The target is Immunity protein 8 from Burkholderiaceae: MKVEAKTFDSIEIEDPLDDFRPADISNFGTWIRVGIGTSGSPAADNFEILVCTPTWLDSYIEGEKDGAAWGRHMLIVSHYDVDQIKRAVERLVSRCGSDDWVSTAQKIARFAHWEFEDYAA

The starting binder is a nanobody, numbered sequentially along its chain: QVQLVESGGGMVQPGGSLRLSCAASGFRVFFFDMHWVRRAPGKGPEWVSTIRFFSGSTYYADSVKGRFTISRDNAKNTLYLQMNSLKPEDTALYYCAKESLLQPPSPPSIAYWGQGTQVTVSS

All structures and binding changes here are computed rather than measured, reflecting how a prediction rates each variant's interface.

The first design carries Q103V in the binder's CDR3, where Q103 makes no lasting contact with the target. The variant's predicted affinity sinks far below that of the start, which remains the incumbent. It cannot be placed reliably on the target, so contacts do not explain the loss.

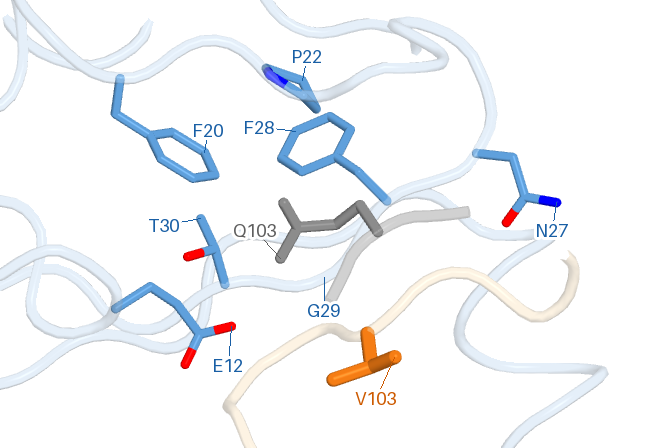
Q103V laid onto the earlier design's pose, with the old side chain gray, the new one orange, and target residues including E12, N27 and F28 blue. Here and below, any dashes link polar atoms that lie close in one sampled model; the description keeps to bonds found in a majority of the models.

Next comes F31M+P105N. In CDR1, F31 lies against the target's W31, E48 and H113 and forms a backbone hydrogen bond to that tryptophan, while P105 in CDR3 has no consistent partner. Once the pair is introduced, the nanobody is predicted to bind more weakly. Its pose is uncertain. Losing an aromatic ring or a loop-stiffening proline could each be costly, and this design cannot separate them.

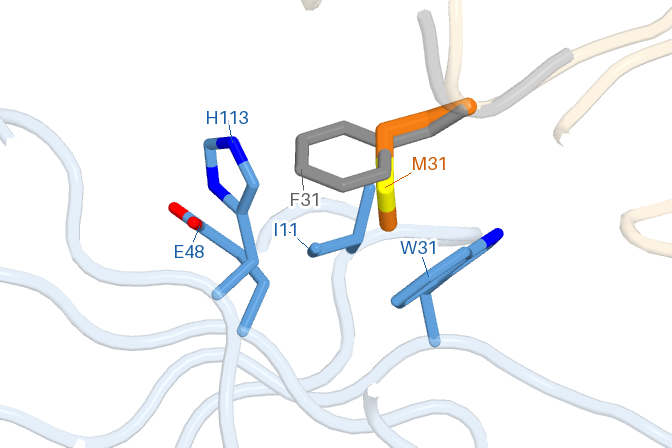
F31M laid onto the earlier design's pose, with target residues I11, W31, E48 and H113.

Y59L replaces a CDR2 tyrosine that hydrogen-bonds to the target backbone at G63 and K65. In terms of modelled binding, it is neither a gain nor a loss, and the incumbent stays. Leucine only grazes target G63, which suggests that the tyrosine's hydrogen bonds are dispensable here.

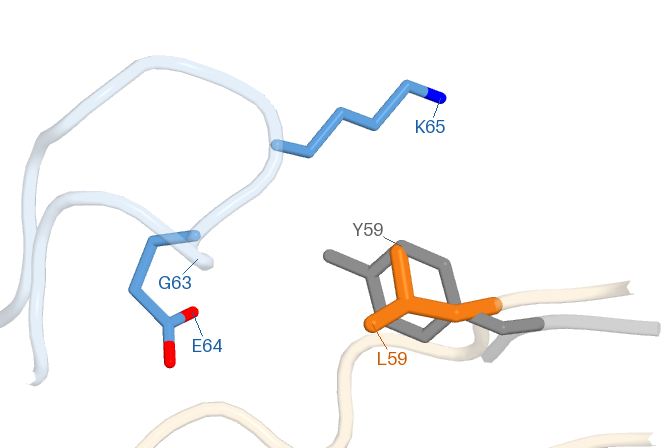
Y59L beside target residues G63, E64 and K65.

F54R+S55G changes adjacent CDR2 residues. F54 sits in a hydrophobic patch formed by the target's L50, L57, Y60, A69 and M74, and S55 hydrogen-bonds to target E64. The expected effect on affinity is beneficial, and this design becomes the incumbent.

R54 still touches target Y60, A69 and M74, and it hydrogen-bonds to the backbone of target W70 and R72. G55 has no stable contact, but binder F53 and R54 both gain backbone hydrogen bonds to target Y60. Glycine's flexibility may let the loop settle closer, or arginine's polar reach may help; neither edit can be credited alone.

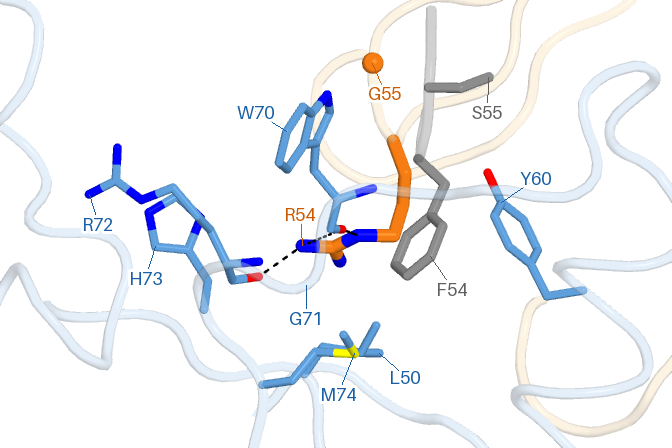
F54R+S55G among target residues including L50, Y60, W70, R72 and M74.

R54L then replaces that arginine, which spans the target's hydrophobic patch and the backbone of its W70 and R72. Against the incumbent, the variant wins on predicted affinity, so L54 is carried forward with G55. Leucine gives up the bonds to W70 and R72 but keeps the backbone bond to target Y60 and the packing with Y60, A69 and M74. Binder F53 also reaches target W56. A plausible reading is that leucine covers this greasy surface without the cost of partly burying a charge.

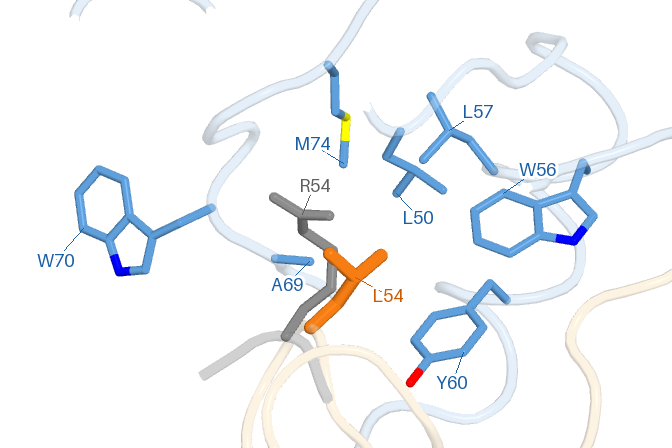
R54L among target residues including W56, Y60, A69 and M74.

F31L+L101A alters both the CDR1 ring resting on target W31, E48 and H113 and a CDR3 leucine whose backbone hydrogen-bonds to target E12. The variant's computed affinity stays about level with the incumbent's, and neither edit is kept. L31 retains the contacts with W31 and E48 but loses H113, while A101 scarcely reaches E12. Elsewhere, binder N74 meets target D118, and binder Y59 loses its bond to target G63. The tie may hide gains and losses that offset each other.

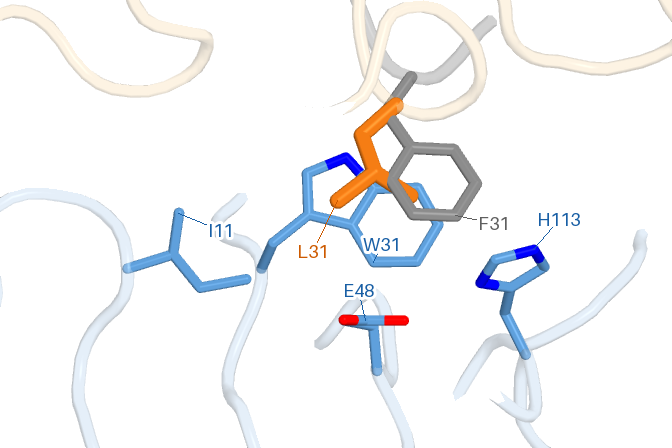
F31L with target residues I11, W31, E48 and H113.

Y59E puts a negative charge where the incumbent's tyrosine bonds to the backbone of target G63 and leans on target K65. With this edit, the nanobody becomes a far weaker binder in the prediction. E59 makes only glancing contact with G63. Since leucine was tolerated in the starting design, the charge is a likelier culprit than the missing ring, perhaps through repulsion from target E64.

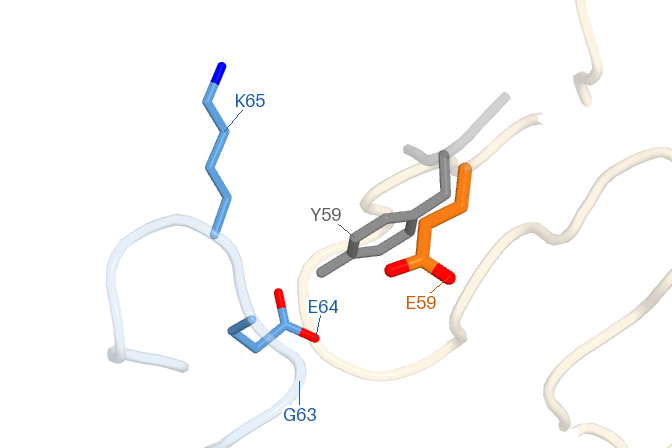
Y59E beside target residues G63, E64 and K65.

R52F swaps a CDR2 arginine that forms a salt bridge with target E64 and lies along target Y60 and G63, hydrogen-bonding to their backbone. For predicted binding, this is a large step backward from the incumbent. No dependable pose emerges. Phenylalanine offers neither a positive charge nor side-chain hydrogen-bond donors, so it probably cannot hold the end of this target helix as arginine does.

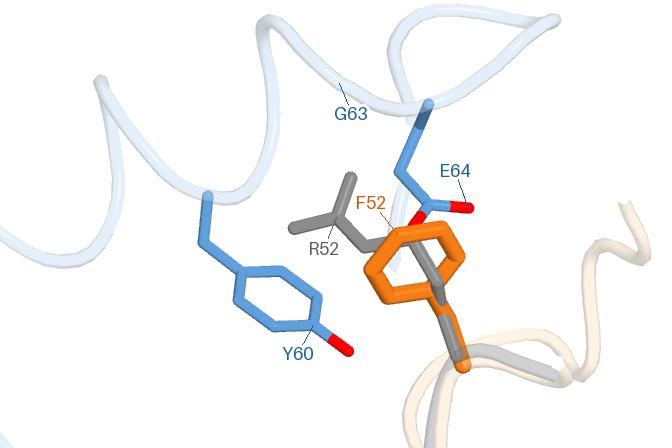
R52F laid onto the earlier design's pose, with target residues Y60, G63 and E64.

Y59R places a positive charge at the tyrosine's site against target G63 and K65. The expected effect on affinity is strongly detrimental, and the variant's placement is unresolved. Both charges now fare badly here, so repulsion from target E64 cannot be the whole story. With an acid and a lysine side by side on the target, the site may simply suit an uncharged residue.

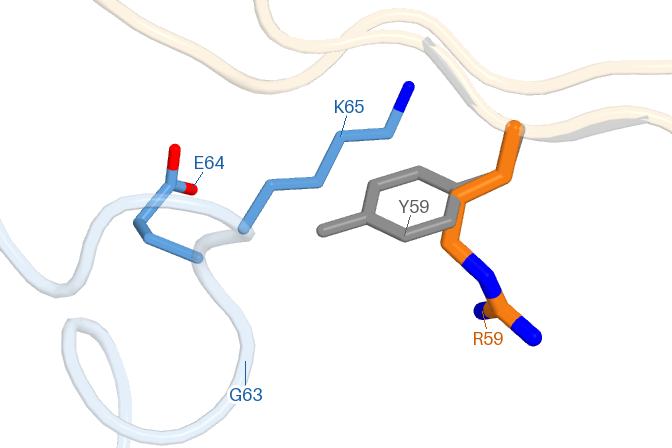
Y59R laid onto the earlier design's pose, with target residues G63, E64 and K65.

F31Y adds a hydroxyl to the binder ring that contacts target W31, E48 and H113. Against the incumbent, the variant ties on modelled affinity and is not adopted. Y31 preserves those contacts and adds a hydrogen bond to H113, while binder Y59 loses its bond to target G63. A new hydrogen bond often yields little because its partners must first give up water, which may be the case here.

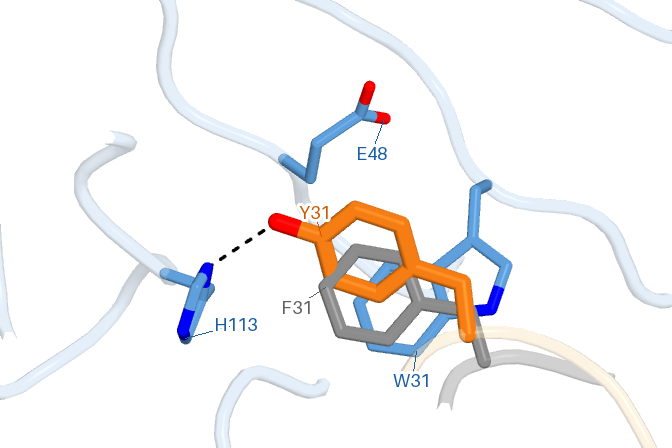
F31Y with target residues W31, E48 and H113.

L101A now appears alone, shortening the CDR3 residue whose backbone bonds to target E12. Predicted affinity falls below the incumbent's. A101 only brushes E12, and the bond from binder Y59 to target G63 is again absent. Alanine has the same backbone as leucine, so the larger side chain probably helps position the loop. The earlier tie for F31L+L101A suggests that this cost depends on what accompanies it.

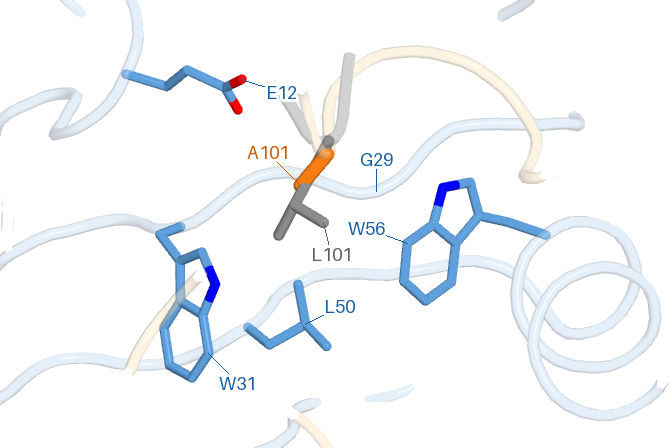
L101A with target residues including E12, W31, L50 and W56.

Q103M changes a CDR3 glutamine that, in the incumbent, just skims target W56. Once it is introduced, the nanobody is expected to bind far more weakly. There is no trustworthy pose to explain why. Valine and methionine differ in shape, but both lack glutamine's polar amide, which may support the conformation of the loop.

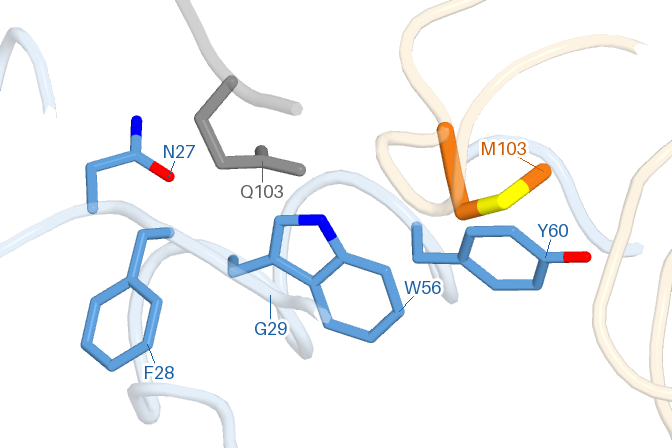
Q103M laid onto the earlier design's pose, with target residues including N27, W56 and Y60.

F31I+F32K replaces neighboring CDR1 rings. F31 contacts target W31, E48 and H113, and F32 now covers target I11, E12 and W31. In terms of computed binding, the pair is a step backward from the incumbent.

The binder shifts, with I31 holding only target W31 and K32 forming a salt bridge to target E12. Binder K98, T-adjacent loop position S100 and L101 all lose their links to E12. New contacts from binder F30, R52 and A75 to target W31, Y60 and Y119, respectively, apparently do not compensate. The lysine may displace CDR3 from E12, although either edit could contribute.

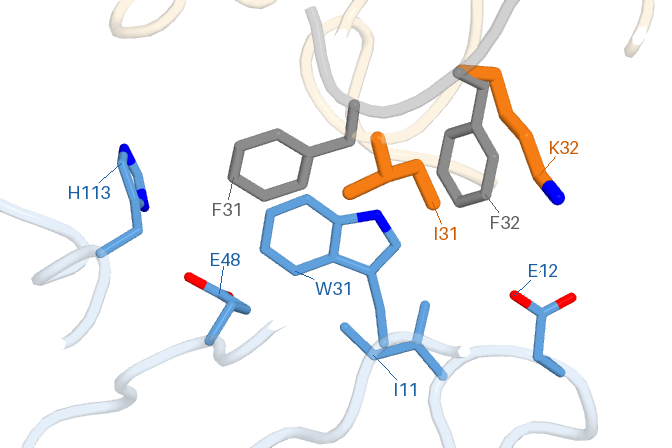
F31I+F32K with target residues I11, E12, W31, E48 and H113.

S100T adds a methyl group to a CDR3 serine that hydrogen-bonds to target E12. The predicted effect on affinity is beneficial, and T100 joins L54 and G55 in the incumbent. The bond to E12 persists, while binder Y59 loses its bond to target G63, so the contacts do not explain the gain. Threonine's branched side chain may hold the hydroxyl more steadily in place.

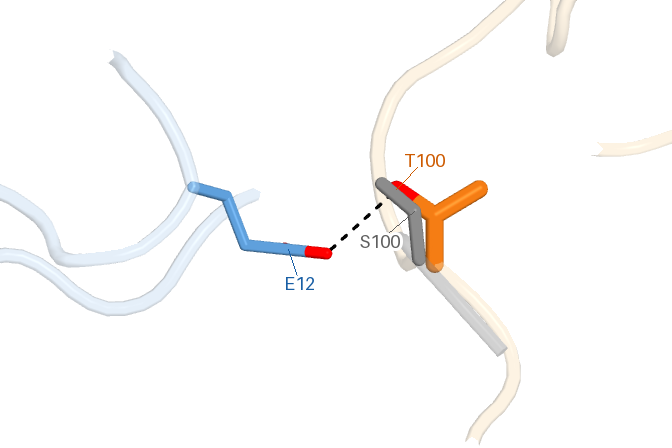
S100T beside target residue E12.

F32K is tried alone on this incumbent, removing the ring that covers target I11, E12 and W31. The variant loses heavily on predicted affinity. The pose moves, and K32 finds no steady partner. CDR1 rearranges: F30 gains target W31 and H113, F31 trades target H113 for I11, and F27 leaves I11. Binder K98 also loses its salt bridge to target E12. Both designs containing K32 shift, which suggests that phenylalanine helps seat the binder in a way lysine cannot.

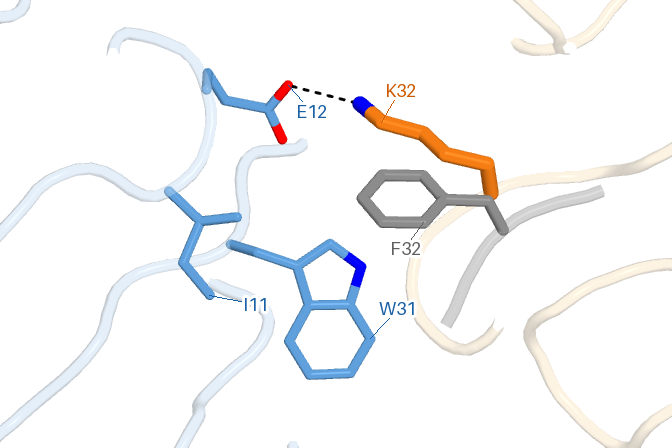
F32K with target residues I11, E12 and W31.

R28K exchanges one positive CDR1 side chain for another, where arginine lightly touches target E48 and H113. Computed affinity stays about level, and the incumbent keeps R28. Lysine makes the same faint contacts, as might be expected of a conservative edit at the rim of an interface.

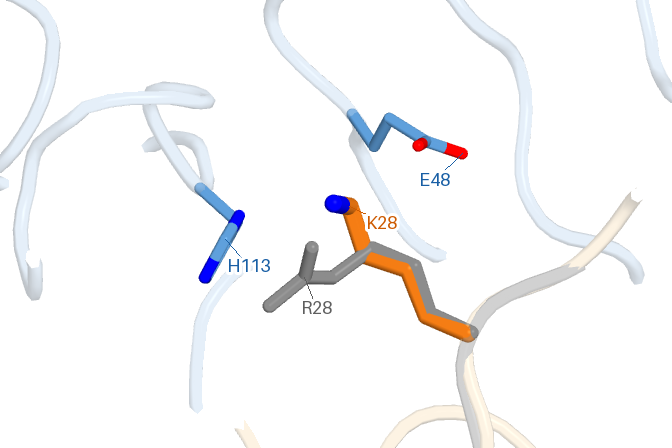
R28K beside target residues E48 and H113.

The best design overall is the start with F54L+S55G+S100T: QVQLVESGGGMVQPGGSLRLSCAASGFRVFFFDMHWVRRAPGKGPEWVSTIRFLGGSTYYADSVKGRFTISRDNAKNTLYLQMNSLKPEDTALYYCAKETLLQPPSPPSIAYWGQGTQVTVSS

It is predicted to bind far better than the start, with moderate confidence in the modelled interface.

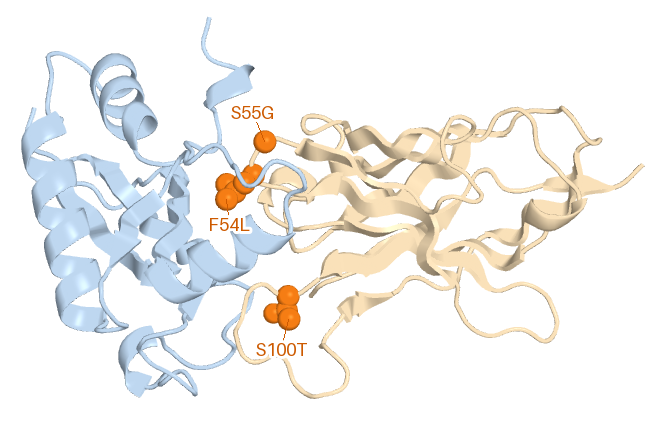
The whole final complex, with the target pale blue, the binder pale orange, and side chains that differ from the start as orange spheres.

The predictions favor a binder whose CDR2 grips the target helix around Y60. That means arginine at binder position 52 for the target's backbone and E64, F53 against target W31, L50, W56 and Y60, and leucine at 54 on the hydrophobic patch, paired with glycine at 55. Leucine outranks arginine there, though it is never compared with phenylalanine in isolation. Binder D33 and S57 add hydrogen bonds to target Y60 and E64 but, like F53, are never varied.

In CDR1, the predictions favor phenylalanine or tyrosine at 31 against target W31, and phenylalanine at 32 over target I11. In CDR3, they favor K98, T100 and L101 gathered around target E12, with threonine preferred to serine, and glutamine at 103, which ends up against target N27 and W56. The binder edits to avoid are a charge of either sign at 59, phenylalanine at 52, lysine at 32, alanine alone at 101, and nonpolar valine or methionine at 103.